The binder covers a mostly helical surface of methylated-DNA--[protein]-cysteine S-methyltransferase, a DNA repair protein. The patch includes the target's N-terminus and a tryptophan flanked by polar and positively charged side chains.

Target sequence: MPTEFTKKVLMLIKNIPKGKVSTYGRIAKLAGNPKAARQVSWILHSSSKKYNLPWHRVINSRGEISIKSVESKELQKRLLENEMIEINSEFKIDLNKYHWDLQSIEEINTNKKGR

Starting binder: QSEEELMEIGEKVFKIFEKAEKTLSKKERRKLAKSIIKILKKEGLMTKDMKEAYKIILSELKVYSDEELYSEEFEKLLENQ

Structure prediction before any mutation:
């Protein structure tokens, strides 16, 4: 069974709203380990379900698309632009404008439990 | 091999190398990487998905370069039964 951290990372990524972004570091913090941004990165990029995750909504803390492949970088830009997110020619996004303002992961869990 | 199992194993491997980055030389970390390959193969865990996840982890933590990880030599190490 994967750890609670990995489960939280996957849940956070799945719930990033259309038209918003998050960062590897912010997801790590919300999942309970603010120093684990590199761990979030490998989880996202190694998942067999990554094409079912809104992976395009995760960028680095500088507001940049940091995925290595030129093809994947251009695909991520296109997917974000389809969501009306502005991206400059250097693959940079204004985090102040587009960041997902989730205060705690518990906000997702409360909604998921239903009533 | 489920995606959940892949993530669980990958997390353990990642933590091992994250700790090793602070305590071991690059040469020692490469020896550790080869030892972990043997363990994963013995446990029947070195699937196609696990090979790719492992390379990503080793690249992220700079144990090997991408050129080394995608070489014929490294592929033989992963495939050797």
């Amino acid at each position: 069974m994967p750890t609670e951290f990995t489960k939280k990372v996957l849940m956070l990524i799945k719930n990033i709203p259309k038209g918003k972004v998050s960062t590897y570091g912010r997801i790590a913090k919300l999942a309970g380990n603010p120093k684990a941004a590199r761990q979030v990165s490998w989880i996202l990029h190694s998942s067999s379900k990554k094409y079912n995750l809104p992976w395009h909504r995760v960028i680095n803390s500088r507001g940049e698309i940091s995925i290595k492949s030129v093809e994947s970088k251009e695909l991520q830009k296109r997917l974000l632009e389809n969501e009306m997110i502005e991206i400059n020619s250097e693959f940079k996004i204004d985090l102040n404008k587009y960041h997902w303002d989730l205060q705690s992961i518990e906000e997702i869990n409360t909604n998921k439990k239903g009533r | 091999q489920s995606e959940e199992e892949l993530m669980e194993i990958g997390e353990k491997v990642f933590k091992i190398f994250e700790k090793a980055e602070k305590t071991l030389s690059k040469k020692e970390r490469r020896k550790l990487a080869k030892s972990i390959i043997k363990i994963l193969k013995k446990e029947g865990l070195m699937t196609k998905d696990m090979k790719e996840a492992y390379k990503i982890i080793l690249s992220e933590l700079k144990v090997y370069s991408d050129e080394e990880l995608y070489s014929e030599e490294f592929e033989k190490l992963l495939e050797n039964q």

All structures and binding outcomes here are computed, and none has been measured. Each variant is compared with the working design, the best so far, and its mutations are carried forward only where stated. Mutations always refer to the binder.

## Variant 1: I57M

I57, in the binder's helix 3, rests against target W42. Methionine here is predicted to weaken binding. No reliable complex emerges, but the branched isoleucine may fit the indole ring better than a flexible chain does.

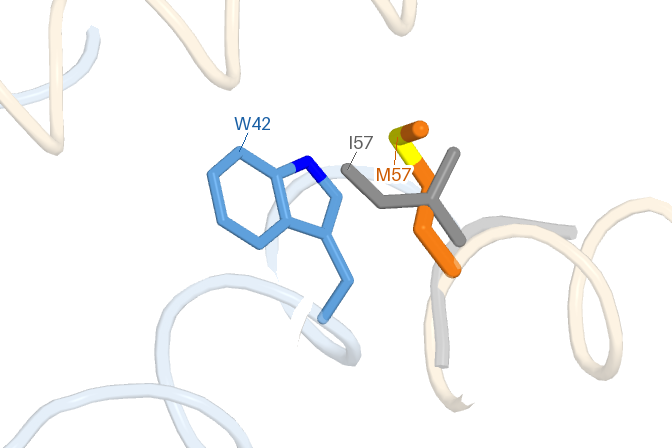
I57M overlaid on the earlier pose beside target W42, with the old side chain gray, the new one orange and the target blue. Throughout, dashed lines are the polar contacts of just the one model drawn; the text follows the consensus of the predictions, so the two can differ.

## Variant 2: I56S

The neighboring I56 lies against target W42 and S46. The serine variant is expected to be a weaker binder. Its placement is uncertain, though a small polar residue probably leaves the tryptophan less covered.

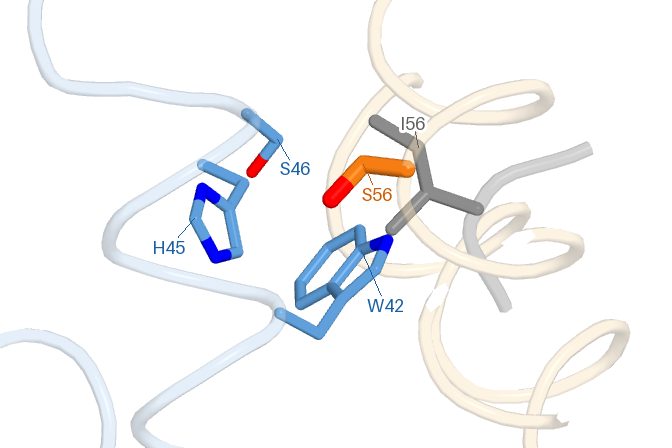
I56S with target W42, H45 and S46.

## Variant 3: G10L+R29Q+R30K+I56N

G10 in helix 1 grazes target W42, and I56 meets target W42 and S46. R29 and R30 in helix 2 have no lasting contacts. The combination is predicted to be damaging. Its bound geometry is unresolved, and losing the hydrophobic I56 is again a possible cause.

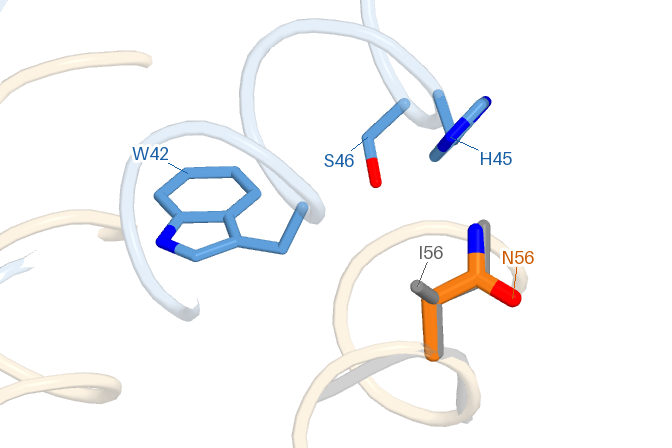
I56N overlaid on the earlier pose, with target W42, H45 and S46.

## Variant 4: E11I+K15M

In helix 1, E11 hydrogen-bonds to target T3 and T6, while K15 has no regular partner. Weaker binding is predicted, without a dependable pose. Isoleucine's side chain cannot accept hydrogen bonds from the threonines, which may explain the loss.

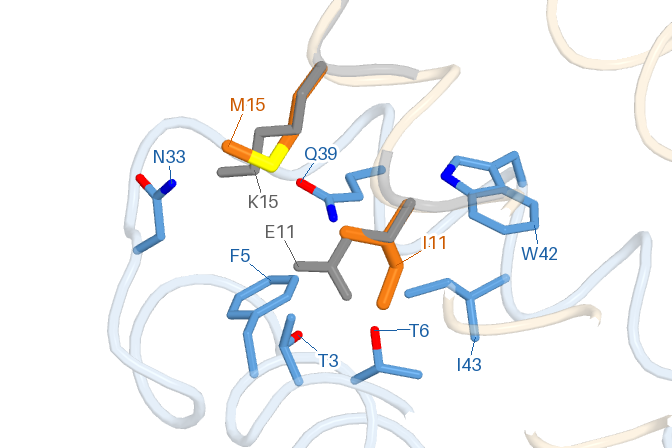
E11I+K15M overlaid on the earlier pose, near target T3, T6 and W42.

## Variant 5: E3D+G10W+A53H+I56W

E3, G10 and A53 lightly touch target K49, W42 and S46 respectively, and I56 sits against target W42 and S46. This variant is expected to be a weaker binder. It cannot be placed reliably, perhaps because three bulky rings crowd the interface.

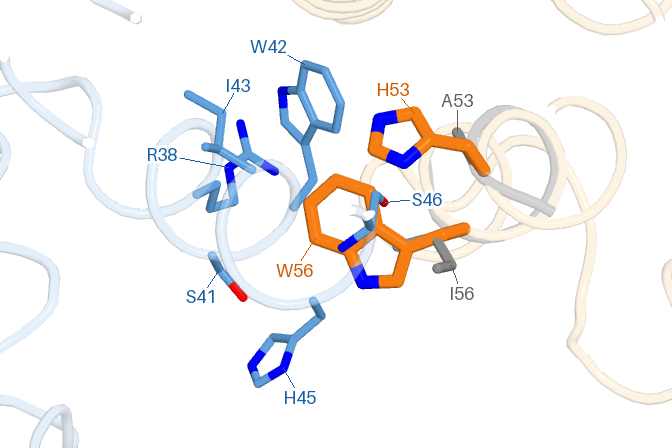
A53H+I56W overlaid on the earlier pose, near target W42, H45 and S46.

## Variant 6: E18R

E18 in helix 1 just reaches target R38. The charge reversal is predicted to be damaging. The new contacts are unknown, but repulsion between the two arginines is plausible.

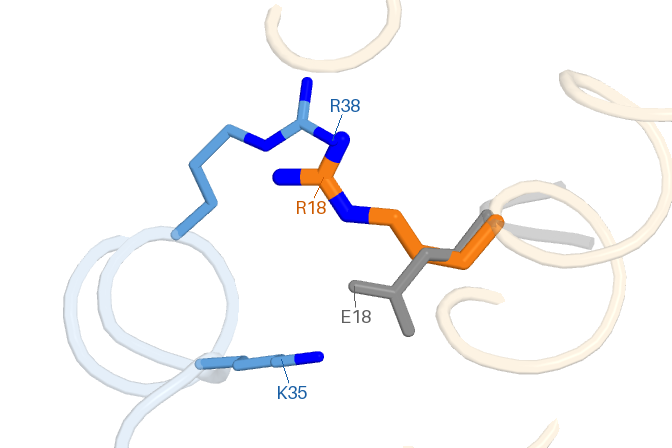
E18R overlaid on the earlier pose, with target K35 and R38.

## Variant 7: L6A+E11G+F14M+D49A

E11 bonds to target T3 and T6, and F14 lies across target R38, Q39 and W42. L6 skims target W42 and S46, while D49 has no stable contact. Together the mutations are predicted to weaken binding. No clear pose results, and removing both the carboxylate at 11 and the ring at 14 may cost helix 1 its hold.

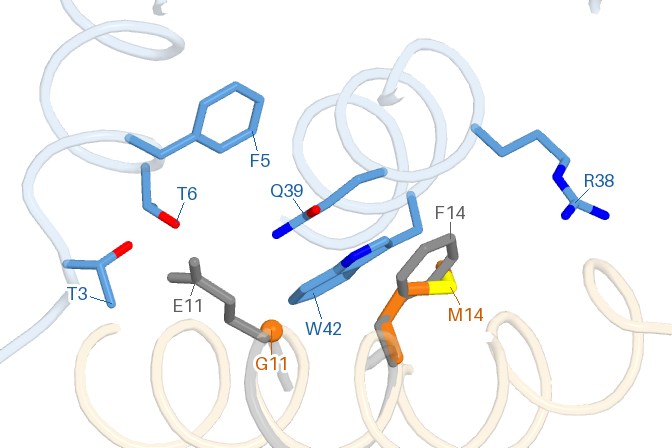
E11G+F14M overlaid on the earlier pose, near target T3, T6, R38 and W42.

## Variant 8: F14E

Here F14, with its contacts to target R38, Q39 and W42, changes alone. A weaker binder is expected. The complex is poorly defined, but the result suggests that a negative charge near target R38 cannot replace aromatic packing.

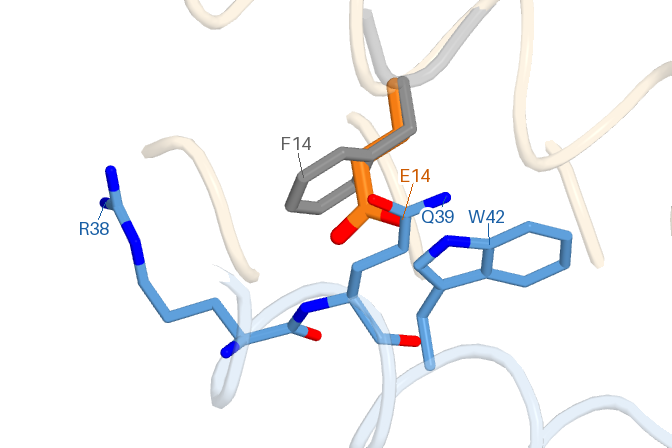
F14E overlaid on the earlier pose, with target R38, Q39 and W42.

## Variant 9: M7R

M7 in helix 1 nestles against target W42 and I43. Arginine is predicted to be damaging. Its position is unresolved, though burying a charge among nonpolar groups is probably costly.

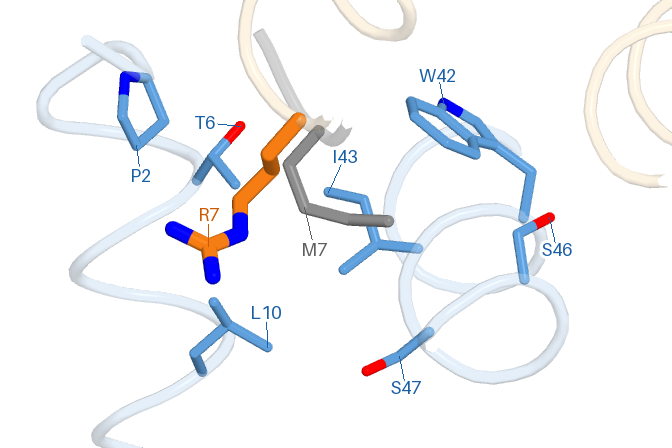
M7R overlaid on the earlier pose, near target L10, W42 and I43.

## Variant 10: E60Q

E60 in helix 3 leans on target R38. The mutation is predicted to weaken binding, and it gives no trustworthy pose. Since glutamine is similar in size, the lost negative charge is the likely reason.

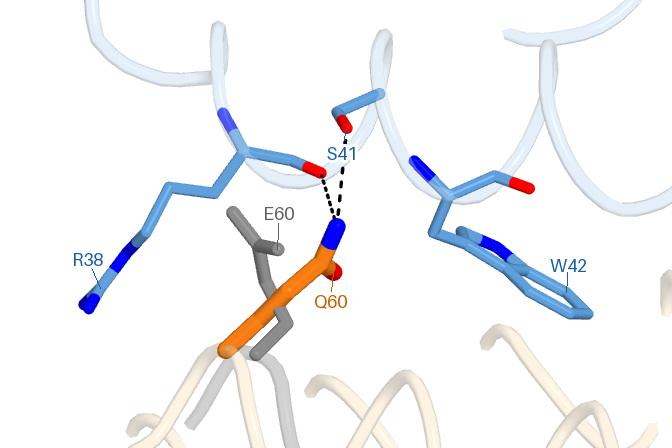
E60Q with target R38, S41 and W42.

## Variant 11: E3I+F14Y+K15N+E60R

F14 contacts target R38, Q39 and W42, and E60 shares that arginine. E3 brushes target K49, and K15 has no consistent partner. This set is expected to give a weaker binder. Its arrangement is uncertain, and a positive charge facing target R38 is one of several possible causes.

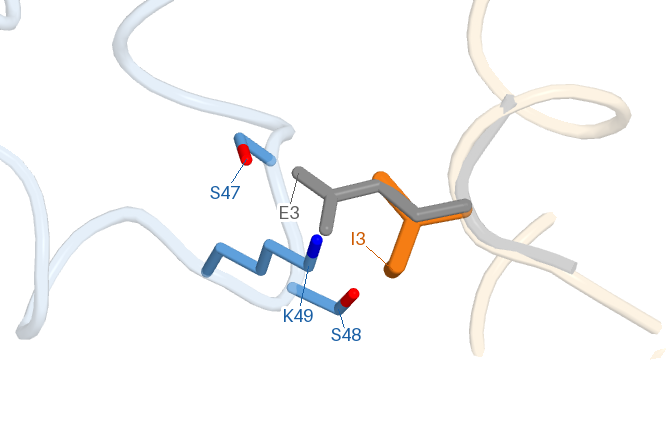
E3I overlaid on the earlier pose, with target S47, S48 and K49.

## Variant 12: E8V+E11F

E8 in helix 1 makes glancing contact with target M1, and E11 bonds to target T3 and T6. Replacing both is predicted to be damaging. The new contacts cannot be assigned, but hydrophobic side chains presumably leave the threonine hydroxyls without a partner.

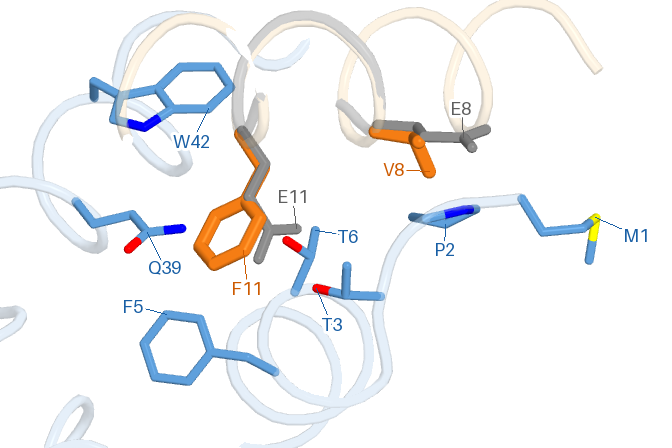
E8V+E11F overlaid on the earlier pose, near target M1, T3 and T6.

## Variant 13: E8M+L61R

E8 only skirts target M1, as L61 in helix 3 does target R38. The pair is predicted to weaken binding. No firm pose is available, and such light original contacts do not explain the result.

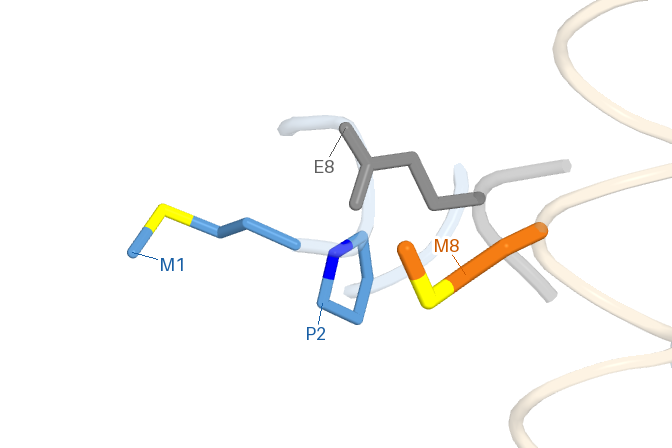
E8M with target M1 and P2.

## Variant 14: M7L

M7, against target W42 and I43, becomes leucine. The variant is expected to be a much stronger binder and becomes the working design.

L7 contacts target P2, T6, W42 and Y51, linking the target's N-terminal segment to its aromatic residues. Leucine is hydrophobic like methionine but branched and less flexible, so it probably fits this hollow more snugly and loses less freedom on binding.

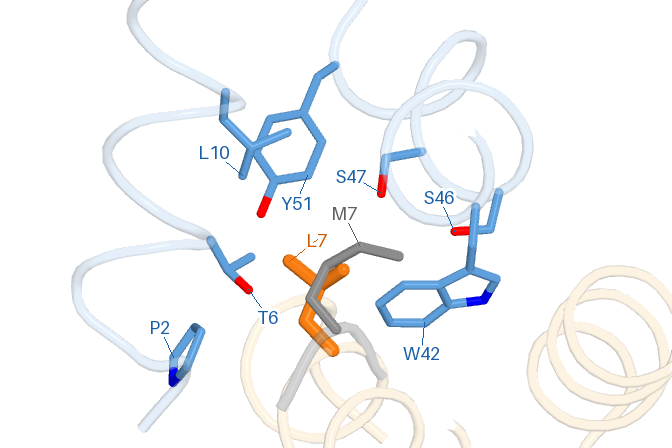
M7L among target P2, T6, W42 and Y51.

## Variant 15: Q1M+E3L+E52K+D66E

In the working design, E3 hydrogen-bonds to target S47, forms a salt bridge with target K50 and lies against target Y51. Q1, E52 and D66 have no persistent contacts. The mutations are predicted to strengthen binding, and all four are carried forward.

L3 rests against target S47, K50 and Y51, and E66 in helix 4 reaches target K68. Binder M1 and K52 graze target K50 and H45 respectively, while L7 loses target T6 and Y51. Nonpolar packing at position 3 may outweigh the lost polar bonds, but no single mutation can be credited.

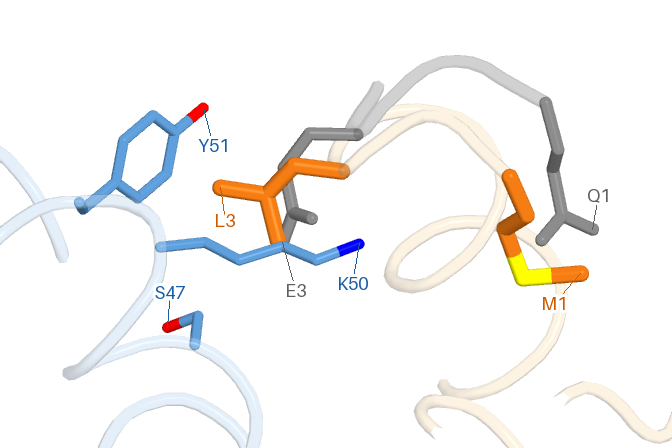
Q1M+E3L with target S47, K50 and Y51.

## Variant 16: A53H

A53 in helix 3 makes only faint contact with target S46. Histidine is predicted to be severely damaging. H53 presses against that serine and hydrogen-bonds to its backbone, so the contacts alone do not explain the loss. The ring may be too large for the space between the helices.

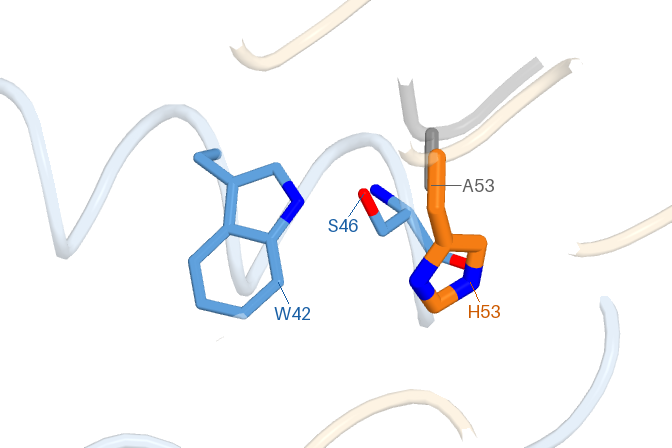
A53H with target W42 and S46.

## Variant 17: L6Y+E11D

L6 brushes target S46. E11 bonds to the backbone of target T3 and the side chains of target T3 and T6, and also touches target W42. The variant is expected to be a weaker binder.

Y6 bonds to the backbone of target S46 and meets target K50, but D11 keeps only the bond to target T6. Elsewhere, L7 regains target Y51 and L3 loses target S47. Aspartate may be too short to serve both threonines, although the tyrosine could also contribute.

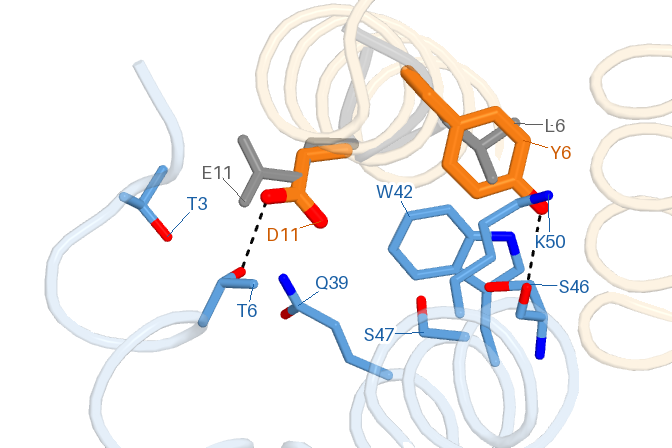
L6Y+E11D near target T3, T6, S46 and K50.

## Variant 18: M1Q+L7D+E8K+G10L

L7 sits against target P2 and W42, and E8 hydrogen-bonds to the backbone of target M1. Binder M1 and G10 lightly touch target K50 and W42 respectively. Binding is predicted to weaken greatly, with no credible pose. As with M7R, a charge at position 7 is a likely cause, though the other mutations may add to it.

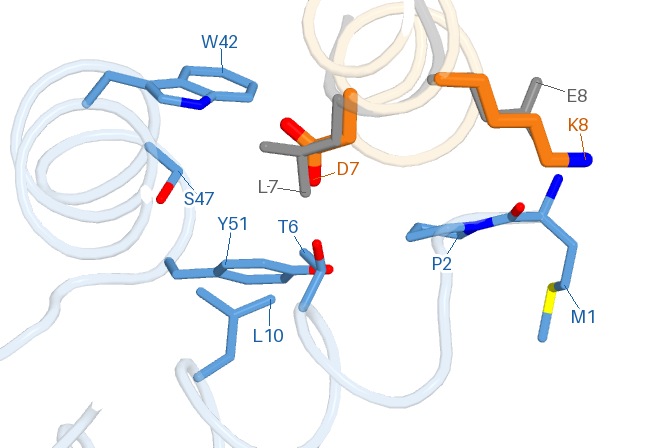
L7D+E8K overlaid on the earlier pose, near target M1, P2 and W42.

## Variant 19: S2D+L3A

S2, in the binder's N-terminal loop, has no settled contact, while L3 meets target S47, K50 and Y51. The pair is predicted to be advantageous and is kept.

D2 also lacks a regular partner, and A3 retains target K50 and Y51. L6 now reaches target K50, and L7 recovers target Y51. The smaller alanine may let helix 1 settle closer, and aspartate may stabilize the start of that helix, but the effects cannot be separated.

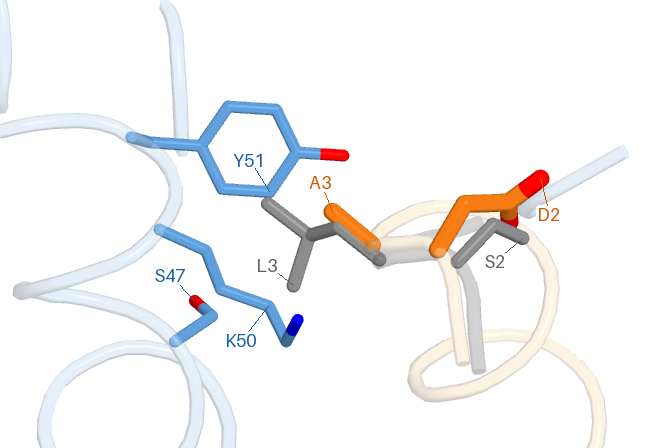
S2D+L3A with target S47, K50 and Y51.

## The resulting design

Variant 19 is the best overall and is expected to be a much stronger binder than the start, from which it differs by Q1M+S2D+E3A+M7L+E52K+D66E.

Final binder: MDAEELLEIGEKVFKIFEKAEKTLSKKERRKLAKSIIKILKKEGLMTKDMKKAYKIILSELKVYSEEELYSEEFEKLLENQ

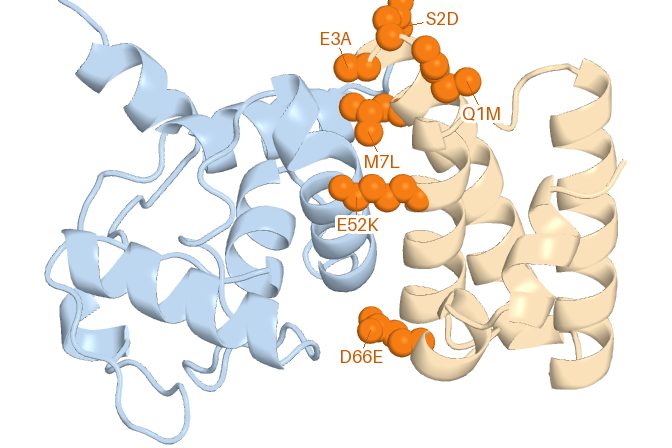
The final complex, with the target pale blue, the binder pale orange and side chains that differ from the start as orange spheres.

## What this target wants

The predictions favor a hydrophobic cluster around target W42, made of binder L7, F14, I56 and I57. Leucine at 7 is the clearest single gain, supported by an aromatic ring at 14 and branched aliphatic side chains at 56 and 57.

Around this core they favor acidic residues. Glutamate at 11 has the reach to bond with target T3 and T6, and E8 meets the backbone of target M1. Binder E21 and D49 form salt bridges with target R38 and K50 respectively. Glutamate is also preferred to the alternatives tried at 18 and at 60, which bonds to target S41 in the final model.

Alanine appears to suit position 53, opposite target S46, and less certainly position 3, beside target K50 and Y51. The predictions argue against charged or small polar residues in the core, positive charge near target R38, and bulk at 53, even when it adds a hydrogen bond.